Q: What is the target?

A: A bacterial DUF1801 domain-containing protein, or possibly one domain of it. The binder is a 93-residue minibinder.

Q: Here is the target sequence: MKAVAVSVDAYITGFPPATQAVLKQLRSVINTTARQAEEKISYGMPAFILHGKNLLYYAGYKNHVALYAIPNVKEFQKDYSKYKTSGKGTIQFPLDKPLPVTLIKRIVKYRIQQLTPKP

And the starting binder: DEEEDVFEEFTEFPKELQDLIDSEMEDLQEDGDEDTFEELMEMLENFYKEAYRKIMNDPSLSPAERRKMADKLRKYKNSKKEEIEKLKRKKLQ

Computed backbone of the complex, before any changes:
Amino acid sequence: MKAVAVSVDAYITGFPPATQAVLKQLRSVINTTARQAEEKISYGMPAFILHGKNLLYYAGYKNHVALYAIPNVKEFQKDYSKYKTSGKGTIQFPLDKPLPVTLIKRIVKYRIQQLTPKP
Amino acid sequence: DEEEDVFEEFTEFPKELQDLIDSEMEDLQEDGDEDTFEELMEMLENFYKEAYRKIMNDPSLSPAERRKMADKLRKYKNSKKEEIEKLKRKKLQ
Repeated sequence: MKAVAVSVDAYITGFPPATQAVLKQLRSVINTTARQAEEKISYGMPAFILHGKNLLYYAGYKNHVALYAIPNVKEFQKDYSKYKTSGKGTIQFPLDKPLPVTLIKRIVKYRIQQLTPKP
Repeated sequence: DEEEDVFEEFTEFPKELQDLIDSEMEDLQEDGDEDTFEELMEMLENFYKEAYRKIMNDPSLSPAERRKMADKLRKYKNSKKEEIEKLKRKKLQ
């Protein structure tokens, strides 16, 4: 059994260079959109934590990167249809296409709202 | 009644992680190889280990609740492991 990476940097370094570039881009988009979130390894993969809860997870694979804990709501239905999704909270982005940065920012902002206590 | 509700919710452990496993299994049906099946099995094991640790460290659970939840988690992991292994044999034969 392969050891779990001790940091997000170590996790990303374990991938081929092209995959590292995409993972770094995904990491940066989430980080700059959710500036208050902290990153750590959770369940063996990178996660962003906000208000003590998991905001989003992401992972690299052979031919795609994936984003987990995404909102399953009507607002995103059309956008999600362009990608491979579970219909429940996962979305995959192929490595051979540009990341949809604007969509990812919208996802992050929606998740922030879901995790933010209301007055 | 309260124990039953917690037991049922947790037996599926975070739904997004269960969804992750199912989604990646579907991908492996199409283009899985030895390395990608091993990676998915490793992910499943890591999910199990962390969820198990959370059950064992939750002070709000009674010993009986803890055992029930751990048993359901183990059954889920074993069932998914068997599914992944069966898929691997079909795909790689």

Where do they meet?

A: On target strands carrying M45, Y57, Y68, T90 and Q92, and loops carrying Y43, Y61, K62 and K84 through G89. The binder mainly uses its first two helices. All structures and outcomes here are computed from models of the interface rather than measured.

Q: The binder's E50, in helix 2, rests against the target's Y43 and hydrogen-bonds to its backbone. Is the target predicted to be bound less tightly after E50→L?

A: Yes, less tightly, and no reliable pose emerges. Leucine cannot make that hydrogen bond, which may explain the loss.

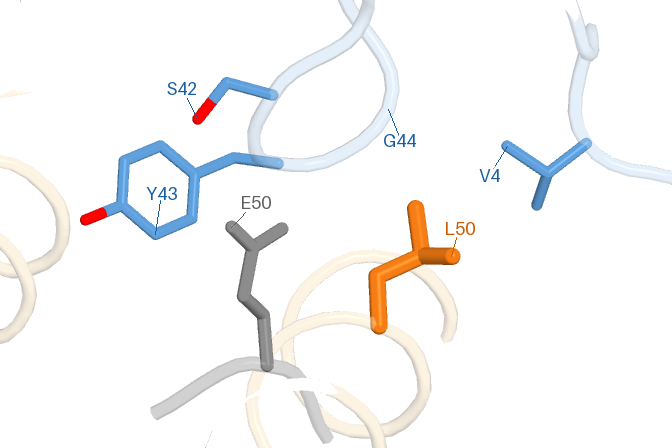
E50→L near the target's Y43 and G44, with the old side chain gray, the new one orange and target residues blue. Only one of the repeated predictions is pictured each time, with dashes for its possible hydrogen bonds; the text goes by what most predictions agree on, which may be fewer bonds.

Q: E50→D puts a shorter acid beside the target's Y43. Does it bind more tightly than the working design?

A: No, predicted binding is weaker, with the pose uncertain. The charge remains, but aspartate probably falls short of the backbone.

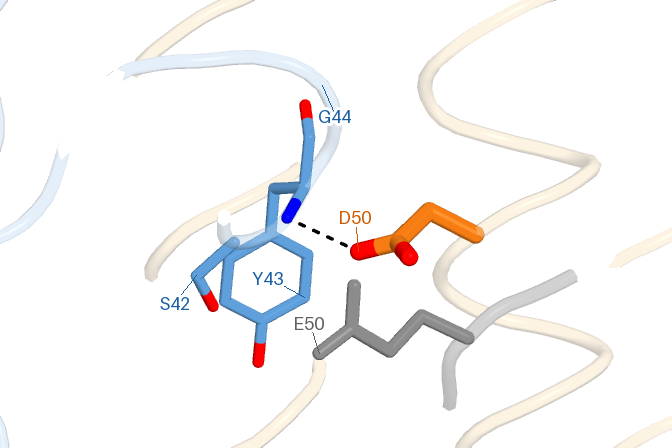
E50→D beside the target's S42, Y43 and G44.

Q: The binder's S23, in helix 1, only grazes the target's T90. What does S23→N do to affinity?

A: Nothing discernible is predicted, so serine stays. Asparagine leans on the target's S86, apparently too small a gain to matter.

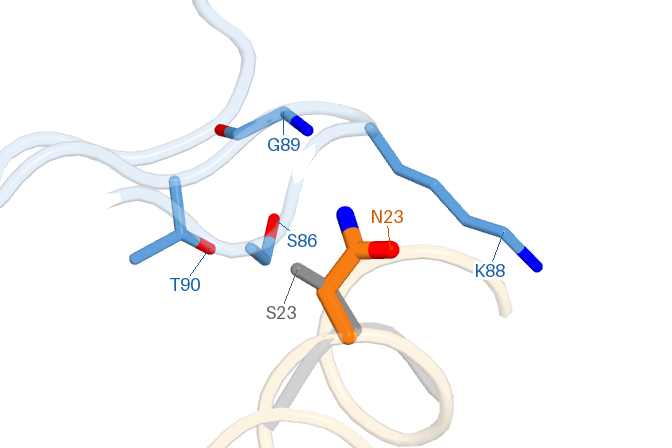
S23→N near the target's S86 and T90, with the old binder laid onto the new pose.

Q: How does E50→Q, an amide in place of the acid bonded to the target's Y43, compare with the working design?

A: It is predicted to bind more weakly, without a dependable pose. Glutamine has the same reach, so the charged carboxylate seems to matter too.

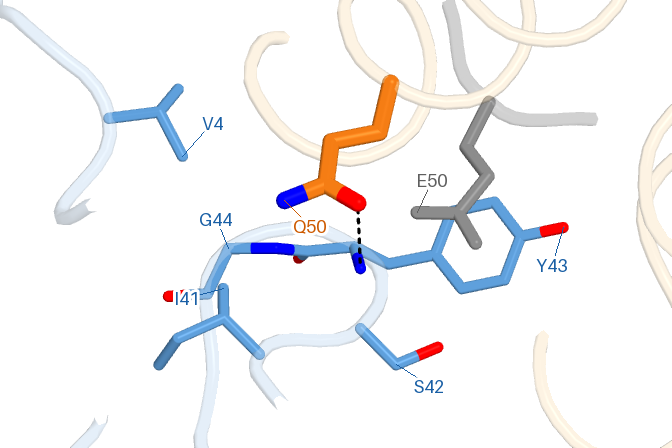
E50→Q with the target's V4 and I41 through G44.

Q: The binder's K54, in helix 2, hydrogen-bonds to the target's Y43. Would K54→Y improve our hit?

A: No, it is a predicted setback, and the binder's placement becomes doubtful. A rigid ring may fit poorly where flexible lysine could adjust.

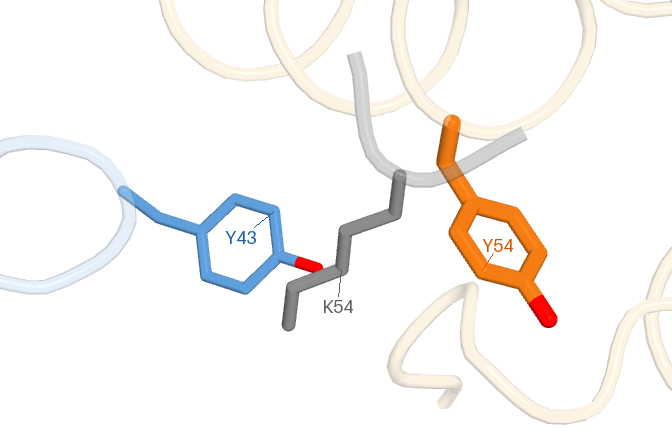
K54→Y beside the target's Y43.

Q: E50→V puts a small, branched residue where glutamate meets the target's Y43. Is binding expected to loosen?

A: Yes, and the model settles on no clear arrangement. Valine offers neither the reach nor the polar tip that this contact appears to need.

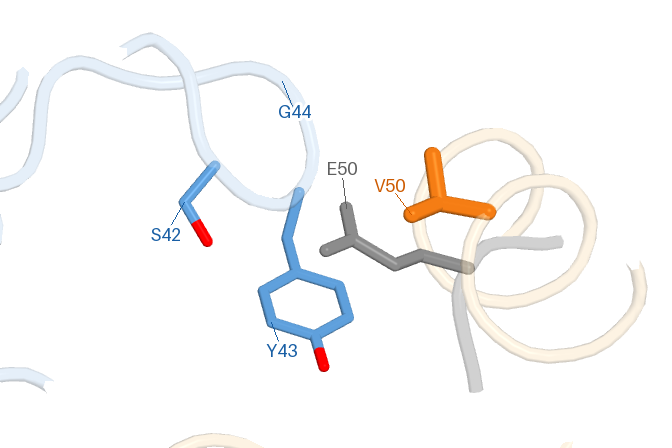
E50→V near the target's S42, Y43 and G44.

Q: The binder's L20, in helix 1, nestles against the target's M45 and Y68. Does L20→Y bind more tightly than the working design?

A: No, computed binding is weaker, with no trustworthy pose. Tyrosine may be too bulky or too polar for this hydrophobic spot.

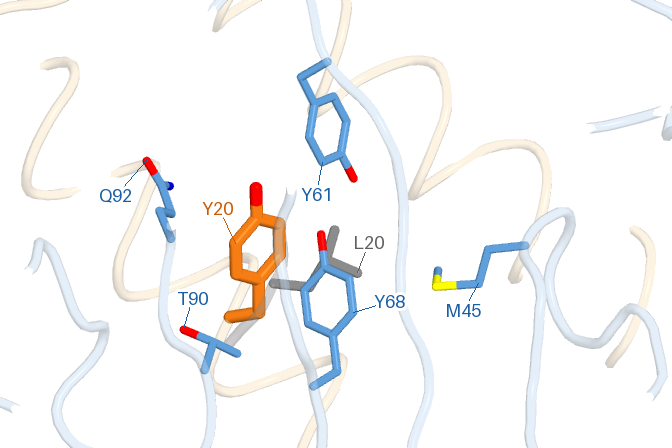
L20→Y among the target's M45, Y61, Y68, T90 and Q92.

Q: The binder's L17, also in helix 1, lies against the target's Y43. What is the effect of L17→F?

A: Predicted affinity hardly moves, and leucine is kept. Phenylalanine touches both Y43 and M45 on the target, but the binder's F47 loses contact with M45. The gain and loss plausibly cancel.

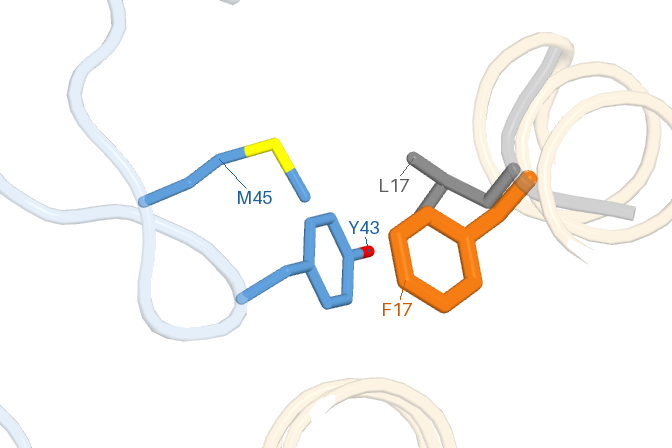
L17→F beside the target's Y43 and M45.

Q: The binder's loop residue P14 also sits against the target's Y43. How does P14→Y bind by comparison?

A: More weakly in the prediction, which leaves the pose unresolved. Proline's compact ring probably supplies a close fit and a loop shape that tyrosine cannot.

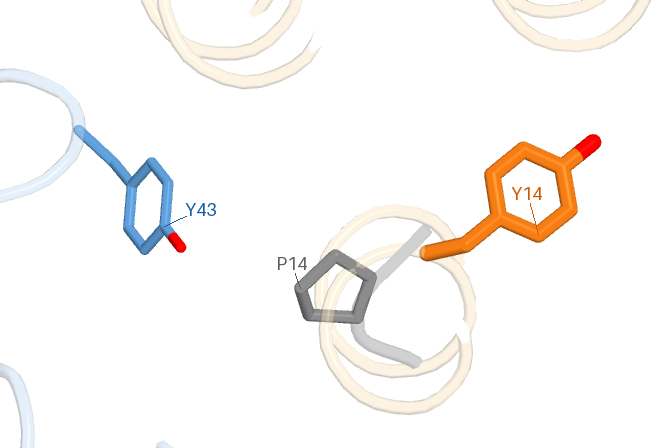
P14→Y next to the target's Y43.

Q: Would E50→N, a short amide replacing the glutamate at the target's Y43, improve our hit?

A: No, a setback is predicted, again without a convincing pose. Every replacement here gives up glutamate's length, its charge or both, suggesting that both are needed.

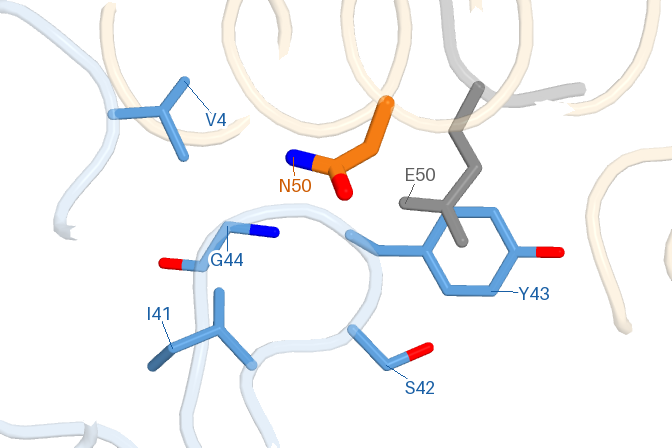
E50→N with the target's V4 and I41 through G44.

Q: The binder's T36, in helix 2, just brushes the target's K62. Is the target held less tightly after T36→D?

A: No, more tightly according to the model, and this becomes the working design. Aspartate forms a salt bridge with K62, the likely source of the gain. Elsewhere, the binder's L17 reaches the target's M45, and the binder's D19 hydrogen-bonds to the backbone of the target's G89.

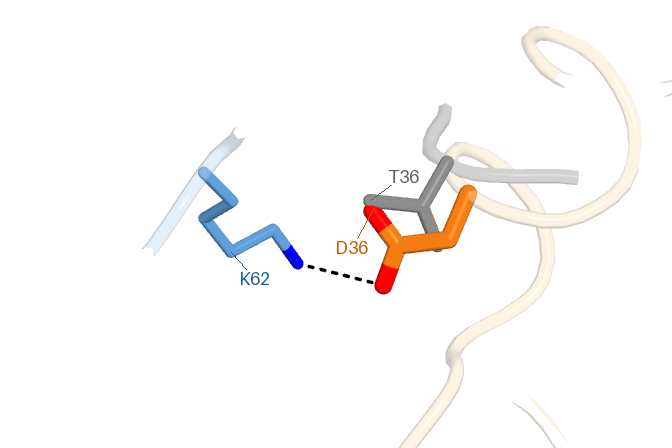
T36→D beside the target's K62.

Q: In this working design, the binder's S23 rests on the target's T90. Does S23→F bind more tightly?

A: Yes, predicted binding is far tighter, and the mutation is carried forward. The ring lies across the target's K84, T85, S86, T90 and Q92, while the binder's E16 gains a hydrogen bond to the target's Y57. A broad hydrophobic face seems to cover surface that serine and asparagine leave open.

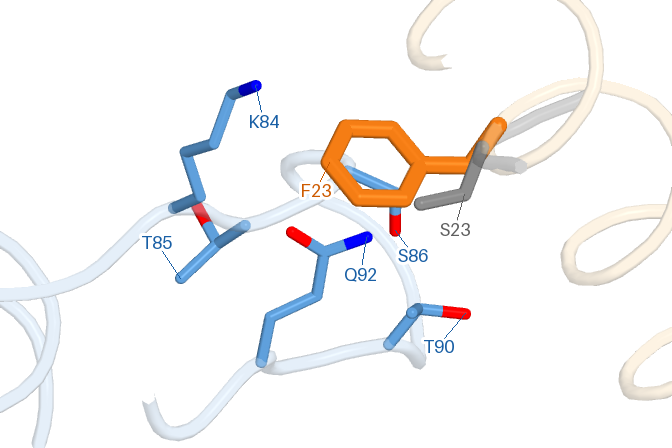
S23→F with the target's K84, T85, S86, T90 and Q92.

Q: What does P14→V, replacing the loop proline against the target's Y43, do to affinity?

A: Computed affinity drops sharply. Valine makes no lasting target contact, and the binder's E16 loses the target's Y57 and A69. The binder's L28 and D36 now touch the target's Y61, and its D33 rests on the target's K62, without making up the loss. Since a small replacement suffers as well as a large one, proline's hold on the loop likely matters.

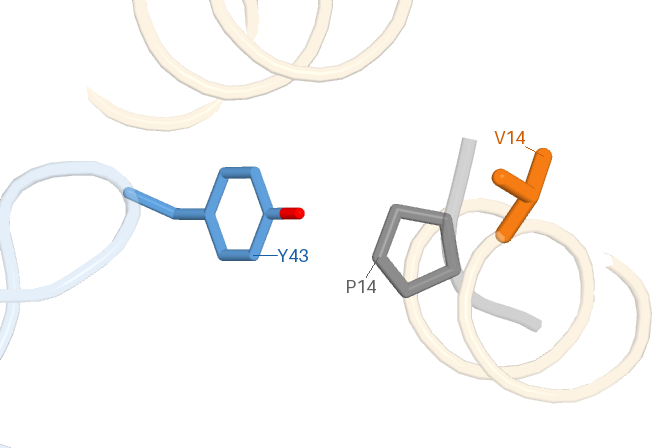
P14→V near the target's Y43.

Q: The binder's D27, in helix 1, has a salt bridge to the target's K84 and a hydrogen bond to its Q92. How does D27→T compare with the working design?

A: It is predicted to bind more tightly and becomes the working design. Threonine keeps the bond to Q92 and gives up the salt bridge, so the contacts alone do not explain the gain. The binder's E30 pairs with K84 in this design, perhaps making another acid unnecessary.

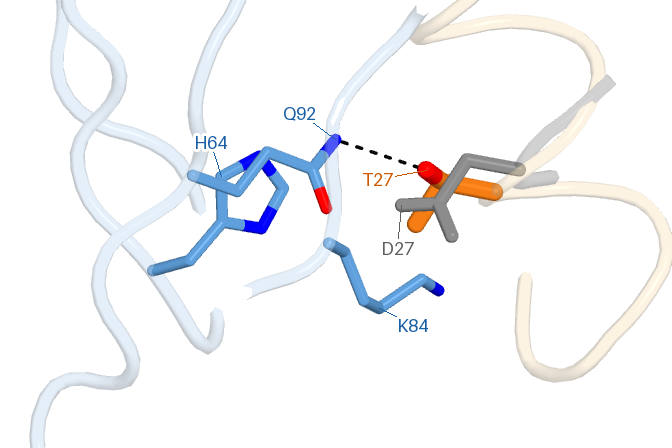
D27→T with the target's H64, K84 and Q92.

Q: The binder's F47, in helix 2, presses against the target's Y43 and M45. Would F47→Y improve our hit?

A: No, it is a large predicted setback. Tyrosine touches the same residues, so the contacts give no explanation. Its hydroxyl may be costly to bury there.

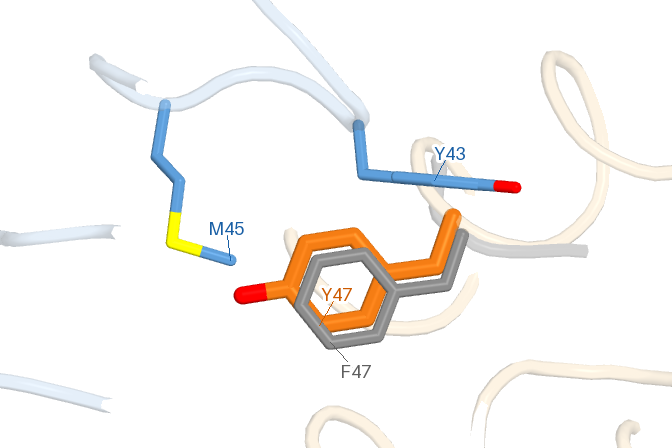
F47→Y beside the target's Y43 and M45.

Q: The binder's D19, in helix 1, rests on the target's K88 and hydrogen-bonds to its S86, its T90 and the backbone of G89 and T90. Does D19→N loosen binding?

A: Yes, greatly, in the prediction. Asparagine still touches K88, but the hydrogen bonds vanish, and the binder's E16 loses the target's A69. This loop probably needs a carboxylate, which accepts hydrogen bonds through both oxygens.

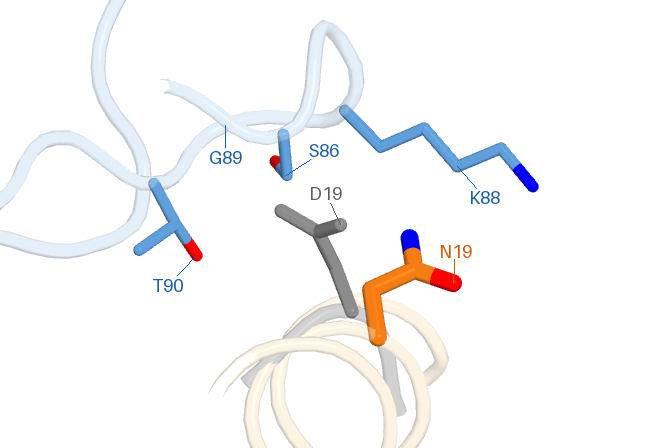
D19→N with the target's S86, K88, G89 and T90.

Q: Which design is best overall?

A: S23→F/D27→T/T36→D, which is predicted to bind far more tightly than the start, with a confidently modelled interface.

Its sequence is: DEEEDVFEEFTEFPKELQDLIDFEMETLQEDGDEDDFEELMEMLENFYKEAYRKIMNDPSLSPAERRKMADKLRKYKNSKKEEIEKLKRKKLQ

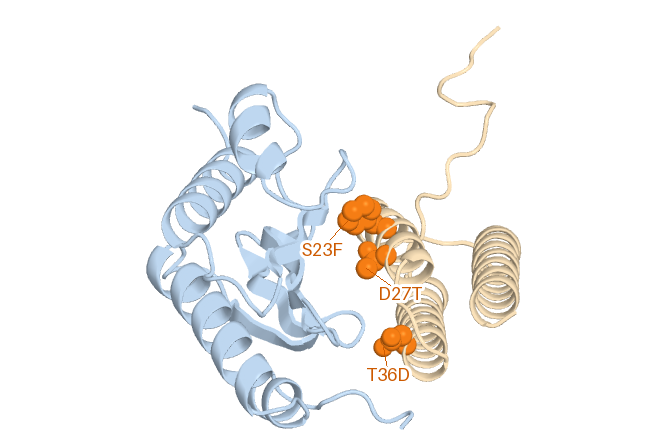
The final complex, with the target pale blue, the binder pale orange and side chains that differ from the start as orange spheres.

Q: What does this target want from a binder?

A: The predictions favor nonpolar packing around the target's Y43, M45 and Y68, supplied by the binder's P14, L17, L20 and F47, with phenylalanine tolerated at 17. They also favor an aromatic ring at binder position 23, spread over the target's K84 to S86, T90 and Q92.

Among polar contacts, they favor the binder's E50 at the target's Y43 backbone, D19 at its S86 to T90 stretch, D36 at its K62 and the neutral T27 at its Q92. The binder's E24 also hydrogen-bonds to the target's H64, Y68 and Q92, though its contribution is untested.

They disfavor replacing the binder's P14, shortening or neutralizing its E50, neutralizing its D19, and putting tyrosine at 20, 47 or 54.